# Antibody substitutions against a PilZ domain-containing protein

The target is a PilZ domain-containing protein from Alphaproteobacteria: MQDRRAEPRILSDETGSITLDEHTEIACLVHDVSLGGVRITLPDATRVPSPFLLTAPPLDGIKLCHVVWRTDEMIGVQFR

The starting antibody Fv, numbered sequentially along each chain: VH: QITLKESGPTLVKPTQTLTLTCTVSGFSLRLYNVHWIRQPPGKALEWLGVILLSGRTSYNAAFMSRLTITKDNSKNQVVLTMNNMDPVDTATYYCARYNGYTYAFDYWGQGTLVTVSS VL: DIQMTQSPSSLSASVGDRVTITCKASQDVYDRLAWYQQKPGKAPKLLIYDATSRETGVPDRFSGSGYGTDFTFTISSLQPEDIATYFCQQGKGSTYTFGQGTKLEIK

The predicted pose of the binder on its target:
Amino acid sequence: MQDRRAEPRILSDETGSITLDEHTEIACLVHDVSLGGVRITLPDATRVPSPFLLTAPPLDGIKLCHVVWRTDEMIGVQFR
Amino acid sequence: QITLKESGPTLVKPTQTLTLTCTVSGFSLRLYNVHWIRQPPGKALEWLGVILLSGRTSYNAAFMSRLTITKDNSKNQVVLTMNNMDPVDTATYYCARYNGYTYAFDYWGQGTLVTVSS
Amino acid sequence: DIQMTQSPSSLSASVGDRVTITCKASQDVYDRLAWYQQKPGKAPKLLIYDATSRETGVPDRFSGSGYGTDFTFTISSLQPEDIATYFCQQGKGSTYTFGQGTKLEIK
Repeated sequence: MQDRRAEPRILSDETGSITLDEHTEIACLVHDVSLGGVRITLPDATRVPSPFLLTAPPLDGIKLCHVVWRTDEMIGVQFR
Repeated sequence: QITLKESGPTLVKPTQTLTLTCTVSGFSLRLYNVHWIRQPPGKALEWLGVILLSGRTSYNAAFMSRLTITKDNSKNQVVLTMNNMDPVDTATYYCARYNGYTYAFDYWGQGTLVTVSS
Repeated sequence: DIQMTQSPSSLSASVGDRVTITCKASQDVYDRLAWYQQKPGKAPKLLIYDATSRETGVPDRFSGSGYGTDFTFTISSLQPEDIATYFCQQGKGSTYTFGQGTKLEIK
């Protein structure tokens, strides 16, 4: 049973953009947006550095993201 | 099926402005960056620039004073504008899809030869 | 800009030969090095990315090695359809640059 009371999350299926360097942005899908973090999915999560910059429509401005956990296709993110 | 296709004029006079359109299919410009690259006859490829997913641009310093890249995600188009063309700008112009996971261009358009001549 | 220098500029080899082409970067590019095949009148085709990784659908006879400034591309057993120009590309610098190419012919 998932605890939905810990922190409100806005379910989002919006495309986000991860900035890797001055010539490279890669796309992701942004899910479960909250004040403190987000869950993102992408084809290959293993090469994304921590920290990284993220922009997406449900987020306000550019977010500095720290990887809390990852799988091959998913990253749990903490903002700061 | 992933495709990219360059379209526009094939003959341009010196000092004129070149406008080329890259039309893409099989992928979204919201998901992949598309770059412009040219190849003068018999010479090495030259990277021109990119418009990123966010709309930010990055240009080769040698061309940045006369180069503009724009895109329209809904029309699947990336547009190159290059001012003040000169005969040395004669080349085959390509648009190419960049794979940010491999740092390489995995799909290329067929290219369009642009000749700059009086 | 990071200059990419290929050797040799042209190469003549027989079917079944091992072919080796080198690429030197003027600055450290780590593993951000790709190899392309280009046939006359055609767009380039990606063969190798990250210096050593084969792109999907590329035959096993194509391989790459190296890190930093010195890179090698190898065709283990040359086939007739491998006649092309091969070139490297670095993806580290503020401007991407390409090697001048190596024209490969069958003798």

All structures and binding effects here come from computation, not from experiment.

## Round 1: VH L31I

What does VH L31I do to binding?

Nothing notable is predicted. In CDR-H1, leucine only grazes target T15 and A27, while isoleucine rests against target P8 and A27. The closer contact brings no clear benefit, so the starting design remains the template, the best design so far.

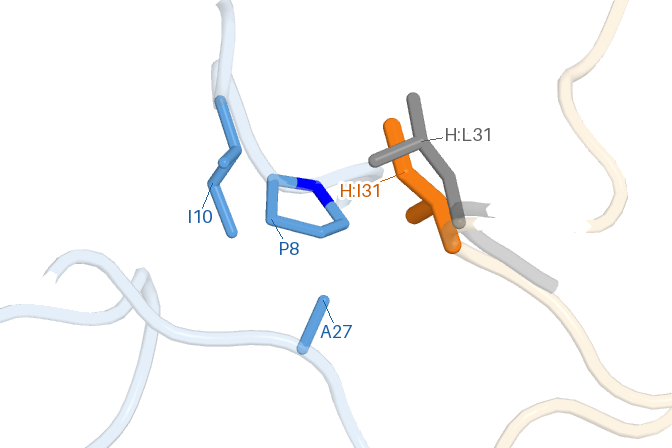
VH L31I near target P8, I10 and A27, with the old side chain gray, the new one orange and target residues blue. Each close-up shows one of several predicted models, with close polar atoms joined by dashes; some don't hold up in repeat predictions, and the text doesn't count them.

## Round 2: VH S54H

Would VH S54H count as an affinity-maturing change?

No, it erodes predicted affinity and is dropped. This CDR-H2 serine hydrogen-bonds to target E25 through both backbone and hydroxyl. The variant cannot be placed reliably, but a histidine ring may be too bulky to hold the carboxylate as serine does.

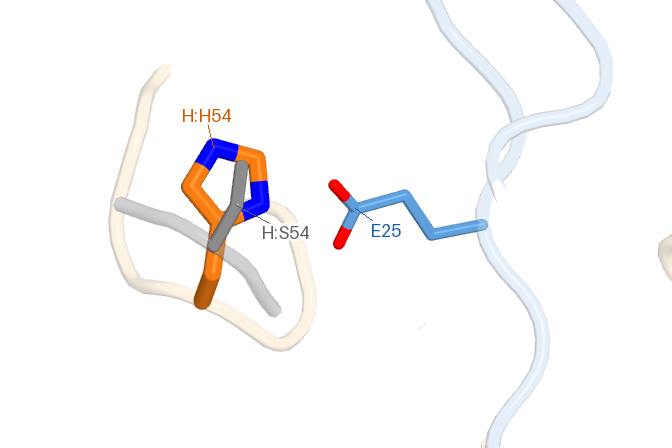
VH S54H beside target E25.

## Round 3: VL S94T

Is the VL S94T variant a stronger binder?

No, it is expected to bind about as well, so serine stays. Threonine keeps the CDR-L3 backbone hydrogen bond to target H23 and adds contact with target E22. A bond made through the backbone plausibly tolerates an extra methyl group.

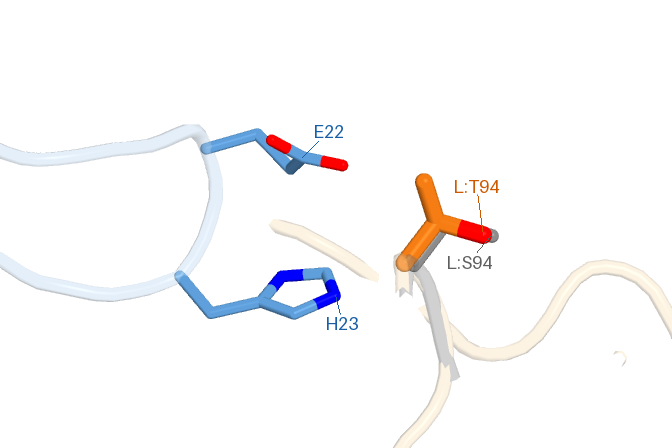
VL S94T with target E22 and H23.

## Round 4: VH L52Y, VH S54Y and VL G93S

Would the antibody bind better or worse after VH L52Y, VH S54Y and VL G93S?

Far worse, by prediction, and none is kept. In the template, VH L52 lies along target H23, T24 and E25, VH S54 bonds to that glutamate, and VL G93 brushes the histidine. Two tyrosines may overcrowd CDR-H2, but the variant has no dependable structure and no single substitution can be blamed.

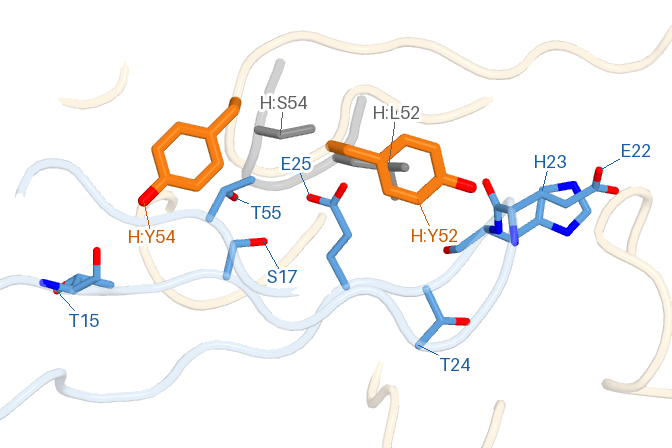
VH L52Y and S54Y near target E22, H23, T24 and E25.

## Round 5: VH H35K

Does VH H35K hurt or help binding?

Neither, as modelled, and the template stands. The CDR-H1 histidine hardly reaches target H23, whereas lysine hydrogen-bonds to its backbone. Meanwhile VL R32 loses its salt bridge with target D21, perhaps cancelling the gain.

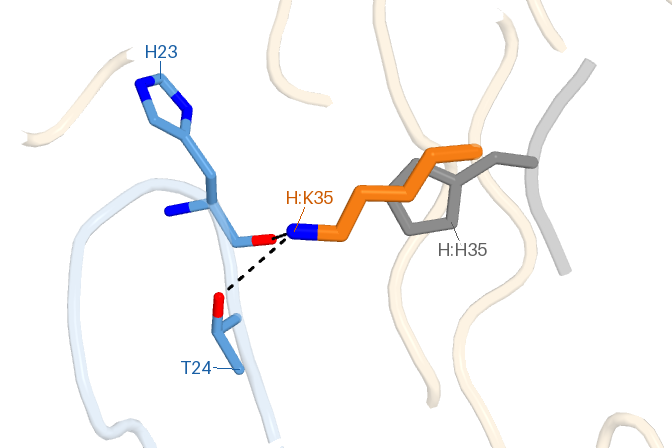
VH H35K with target H23 and T24.

## Round 6: VH N33K, VH Y101W and VL T95H

What do VH N33K, VH Y101W and VL T95H do to binding?

They greatly weaken predicted binding and are discarded. In the template, VH N33 bonds to the backbone of target E25, VH Y101 nestles against target I26, L42, P43 and D44, and VL T95 skims target H23. The larger replacements may not fit, though their contacts are uncertain and their effects inseparable.

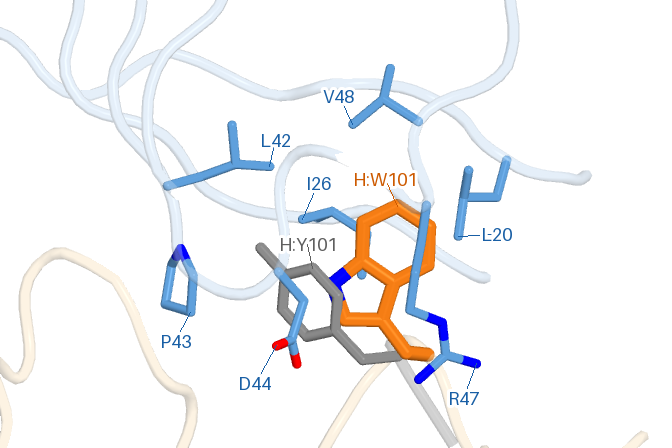
VH Y101W among target I26, L42, P43, D44 and R47.

## Round 7: VH L31M

Would VH L31M mature affinity?

No, computed affinity stays flat, and leucine remains. Methionine settles against target A27, which leucine only grazes. With three hydrophobic side chains performing alike, this position seems peripheral.

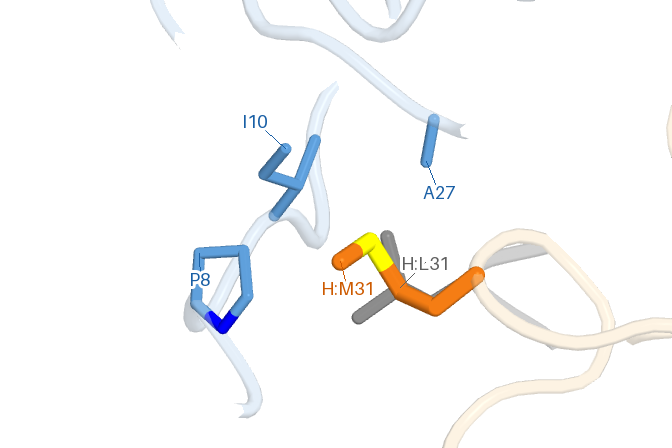
VH L31M near target P8, I10 and A27.

## Round 8: VL D50I

Does VL D50I make a stronger binder?

No, predicted binding is similar, and aspartate stays. A CDR-L2 salt bridge with target R47 gives way to packing against the same arginine, while VH D106 gains a salt bridge with target R5. These contacts may offset the lost charge pair.

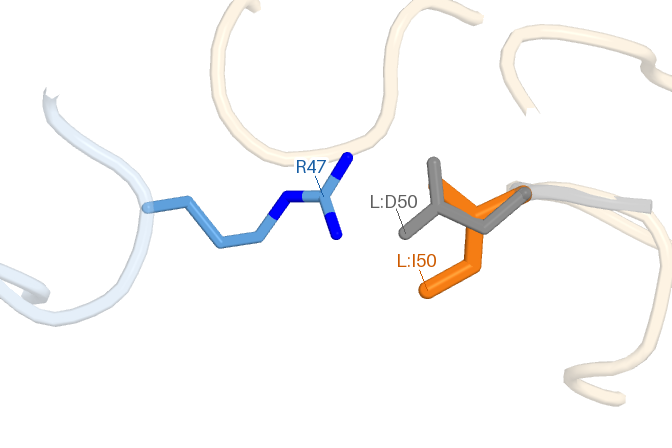
VL D50I beside target R47.

## Round 9: VH Y101D

Would binding be better or worse after VH Y101D?

Worse, as computed, so tyrosine is retained. This CDR-H3 residue covers target I26, L42, P43 and D44, and its backbone bonds to target R47. The variant's placement is uncertain, but a short, charged aspartate probably suits this partly nonpolar patch poorly.

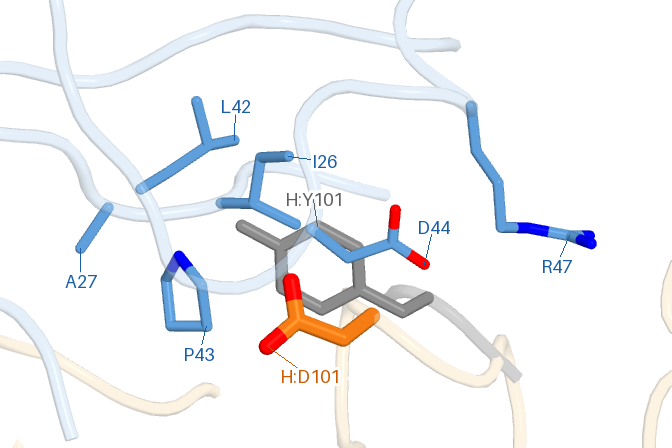
VH Y101D among target I26, L42, P43, D44 and R47.

## Round 10: VH L53F

Does VH L53F help binding or hurt it?

It hurts in the prediction and is set aside. This CDR-H2 leucine fits along target E25, I26 and A27, with a backbone hydrogen bond to the glutamate. No trustworthy structure emerges for the variant, whose rigid ring may fit the strand less well.

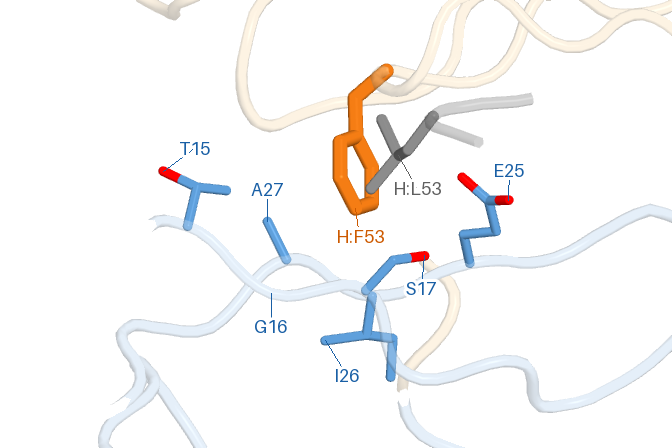
VH L53F near target S17, E25, I26 and A27.

## Round 11: VH G100R

What does VH G100R do to binding?

It sharply weakens modelled binding, so glycine stays. This CDR-H3 residue lightly touches target L20, T24 and I26. Arginine's contacts cannot be assigned, but there may be no room for it, or the loop may need glycine's flexibility.

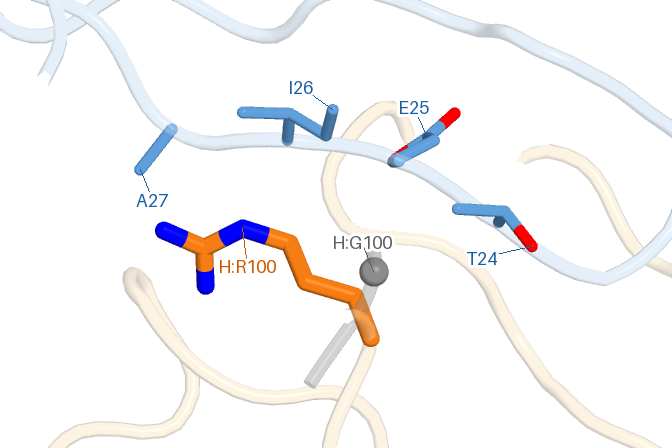
VH G100R beside target T24, E25, I26 and A27.

## Round 12: VH L52A

Would VH L52A be considered affinity-maturing?

Yes, predicted affinity rises, and this variant becomes the template. Leucine spans target H23, T24 and E25, while alanine touches only the glutamate. Elsewhere, VH R30 gains contact with target L11. A smaller side chain may let CDR-H2 settle more comfortably, consistent with the poor showing of the combination containing VH L52Y.

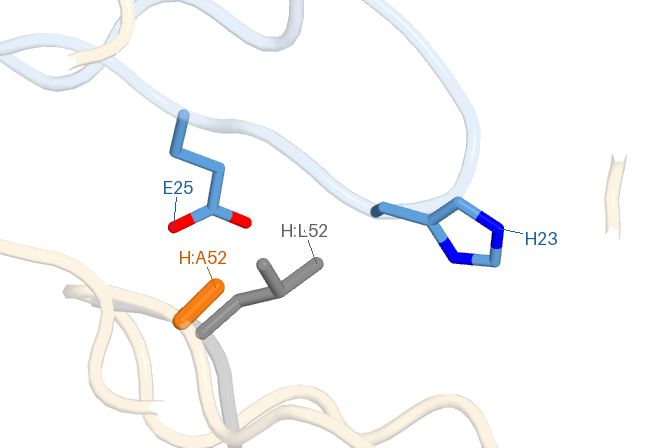
VH L52A with target H23 and E25.

## Round 13: VL Y96I

Is the VL Y96I variant a stronger binder?

Yes, it is predicted to be much stronger, and the substitution joins VH L52A in the template. Both CDR-L3 side chains press against target H23, but with isoleucine that histidine also gains packing from VH Y98 and a backbone hydrogen bond from VL G93. VH S58 shifts its hydrogen bond from target H23 to the backbone of target E22.

Removing the bulky ring may seat the histidine better, outweighing the hydrogen bonds lost from VH L53 to target E25 and from VH Y101 to target A27.

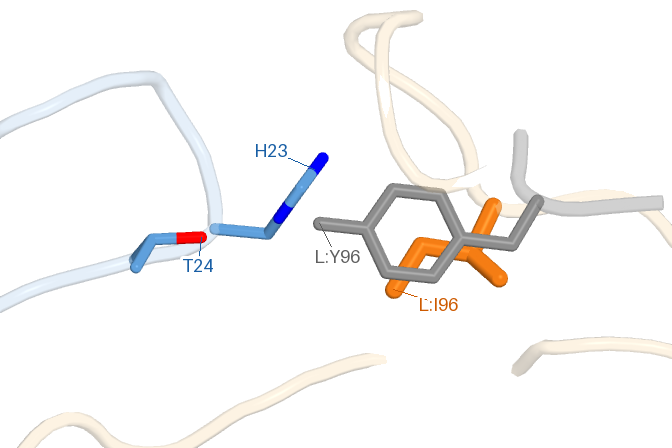
VL Y96I beside target H23 and T24.

## Round 14: VH N33D, VH Y98G and VL G91A

Would the antibody bind better or worse with VH N33D, VH Y98G and VL G91A?

Better, by prediction, and all three enter the template. VL A91 makes a backbone hydrogen bond to target H23, which glycine only brushes. VH G98 gives up tyrosine's packing against target H23 and T24. VH D33 keeps asparagine's bond to the backbone of target E25 and leans against that residue, bringing like charges close.

Elsewhere, VH Y101 gains a backbone bond to target R47 but leaves target R4, and salt bridges disappear between VL D31 and target R47 and between VL D50 and target R4. These mixed changes do not clearly explain the gain or single out a substitution.

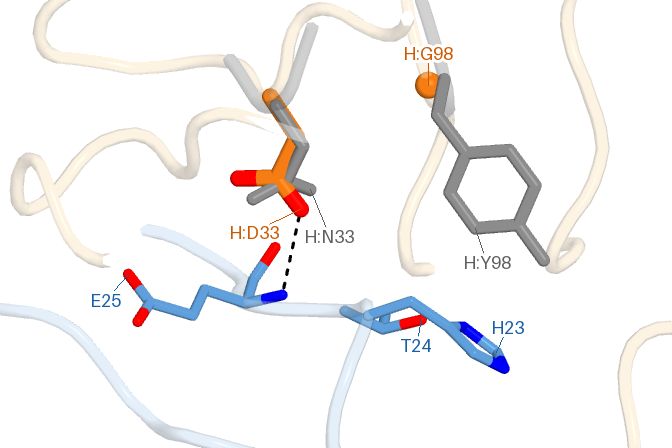
VH N33D and Y98G with target H23, T24 and E25.

## Round 15: VH Y101K

Does VH Y101K hurt or help binding?

It hurts predicted binding badly and is not kept. Lysine preserves the backbone bond to target R47 but loses tyrosine's packing against target I26 and D44. Together with the aspartate result, this suggests that the ring's broad surface matters.

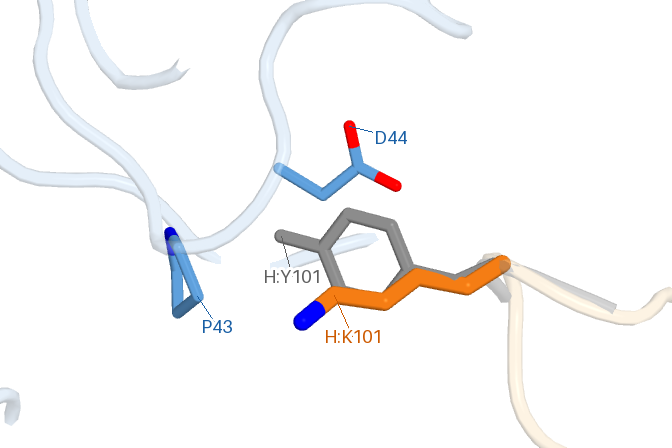
VH Y101K near target P43 and D44.

## Round 16: VH L53I, VH S58R and VH Y101I

What do VH L53I, S58R and Y101I do to binding?

They severely weaken computed binding, leaving the template unchanged. VH I53 still lies along target E25 to A27 and gains a backbone bond to the glutamate, but loses target S17. VH R58 touches target E22 without serine's hydrogen bond. VH I101 keeps its backbone bond to target R47, which VH Y103 now contacts, but loses target I26 and D44. That loss echoes VH Y101K, although its share here is not isolated.

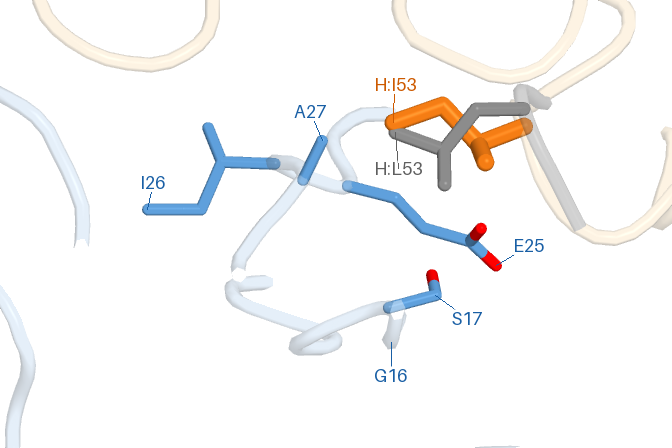
VH L53I near target S17, E25, I26 and A27.

## What does this target want from a binder?

The best design comes from round 14, carries VH N33D, L52A and Y98G with VL G91A and Y96I, and is predicted to bind far better than the start: VH: QITLKESGPTLVKPTQTLTLTCTVSGFSLRLYDVHWIRQPPGKALEWLGVIALSGRTSYNAAFMSRLTITKDNSKNQVVLTMNNMDPVDTATYYCARGNGYTYAFDYWGQGTLVTVSS VL: DIQMTQSPSSLSASVGDRVTITCKASQDVYDRLAWYQQKPGKAPKLLIYDATSRETGVPDRFSGSGYGTDFTFTISSLQPEDIATYFCQQAKGSTITFGQGTKLEIK

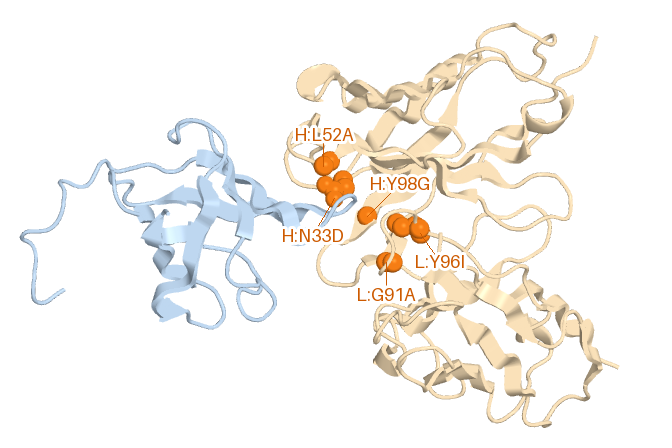
The final complex, with the target pale blue, the binder pale orange and side chains that differ from the start as orange spheres.

The predictions favor a close fit around target H23 and E25. The histidine is best served by hydrophobic packing from VH W47, VH V50 and VL I96, plus backbone bonds from VL A91 and G93. The glutamate suits a small VH A52, an aliphatic VH L53, a hydroxyl at VH S54 and a positive VH R56.

They also favor tyrosine at VH 101, against target I26 and D44, and glycine at VH 100. Salt bridges from VL R32 to target D21 and VL D50 to target R47 are present but appear replaceable, and VH 31 and VL 94 tolerate conservative changes. The predictions argue against extra bulk at VH 52, 53, 54 and 100, tyrosine at VL 96, and charged replacements for VH Y101.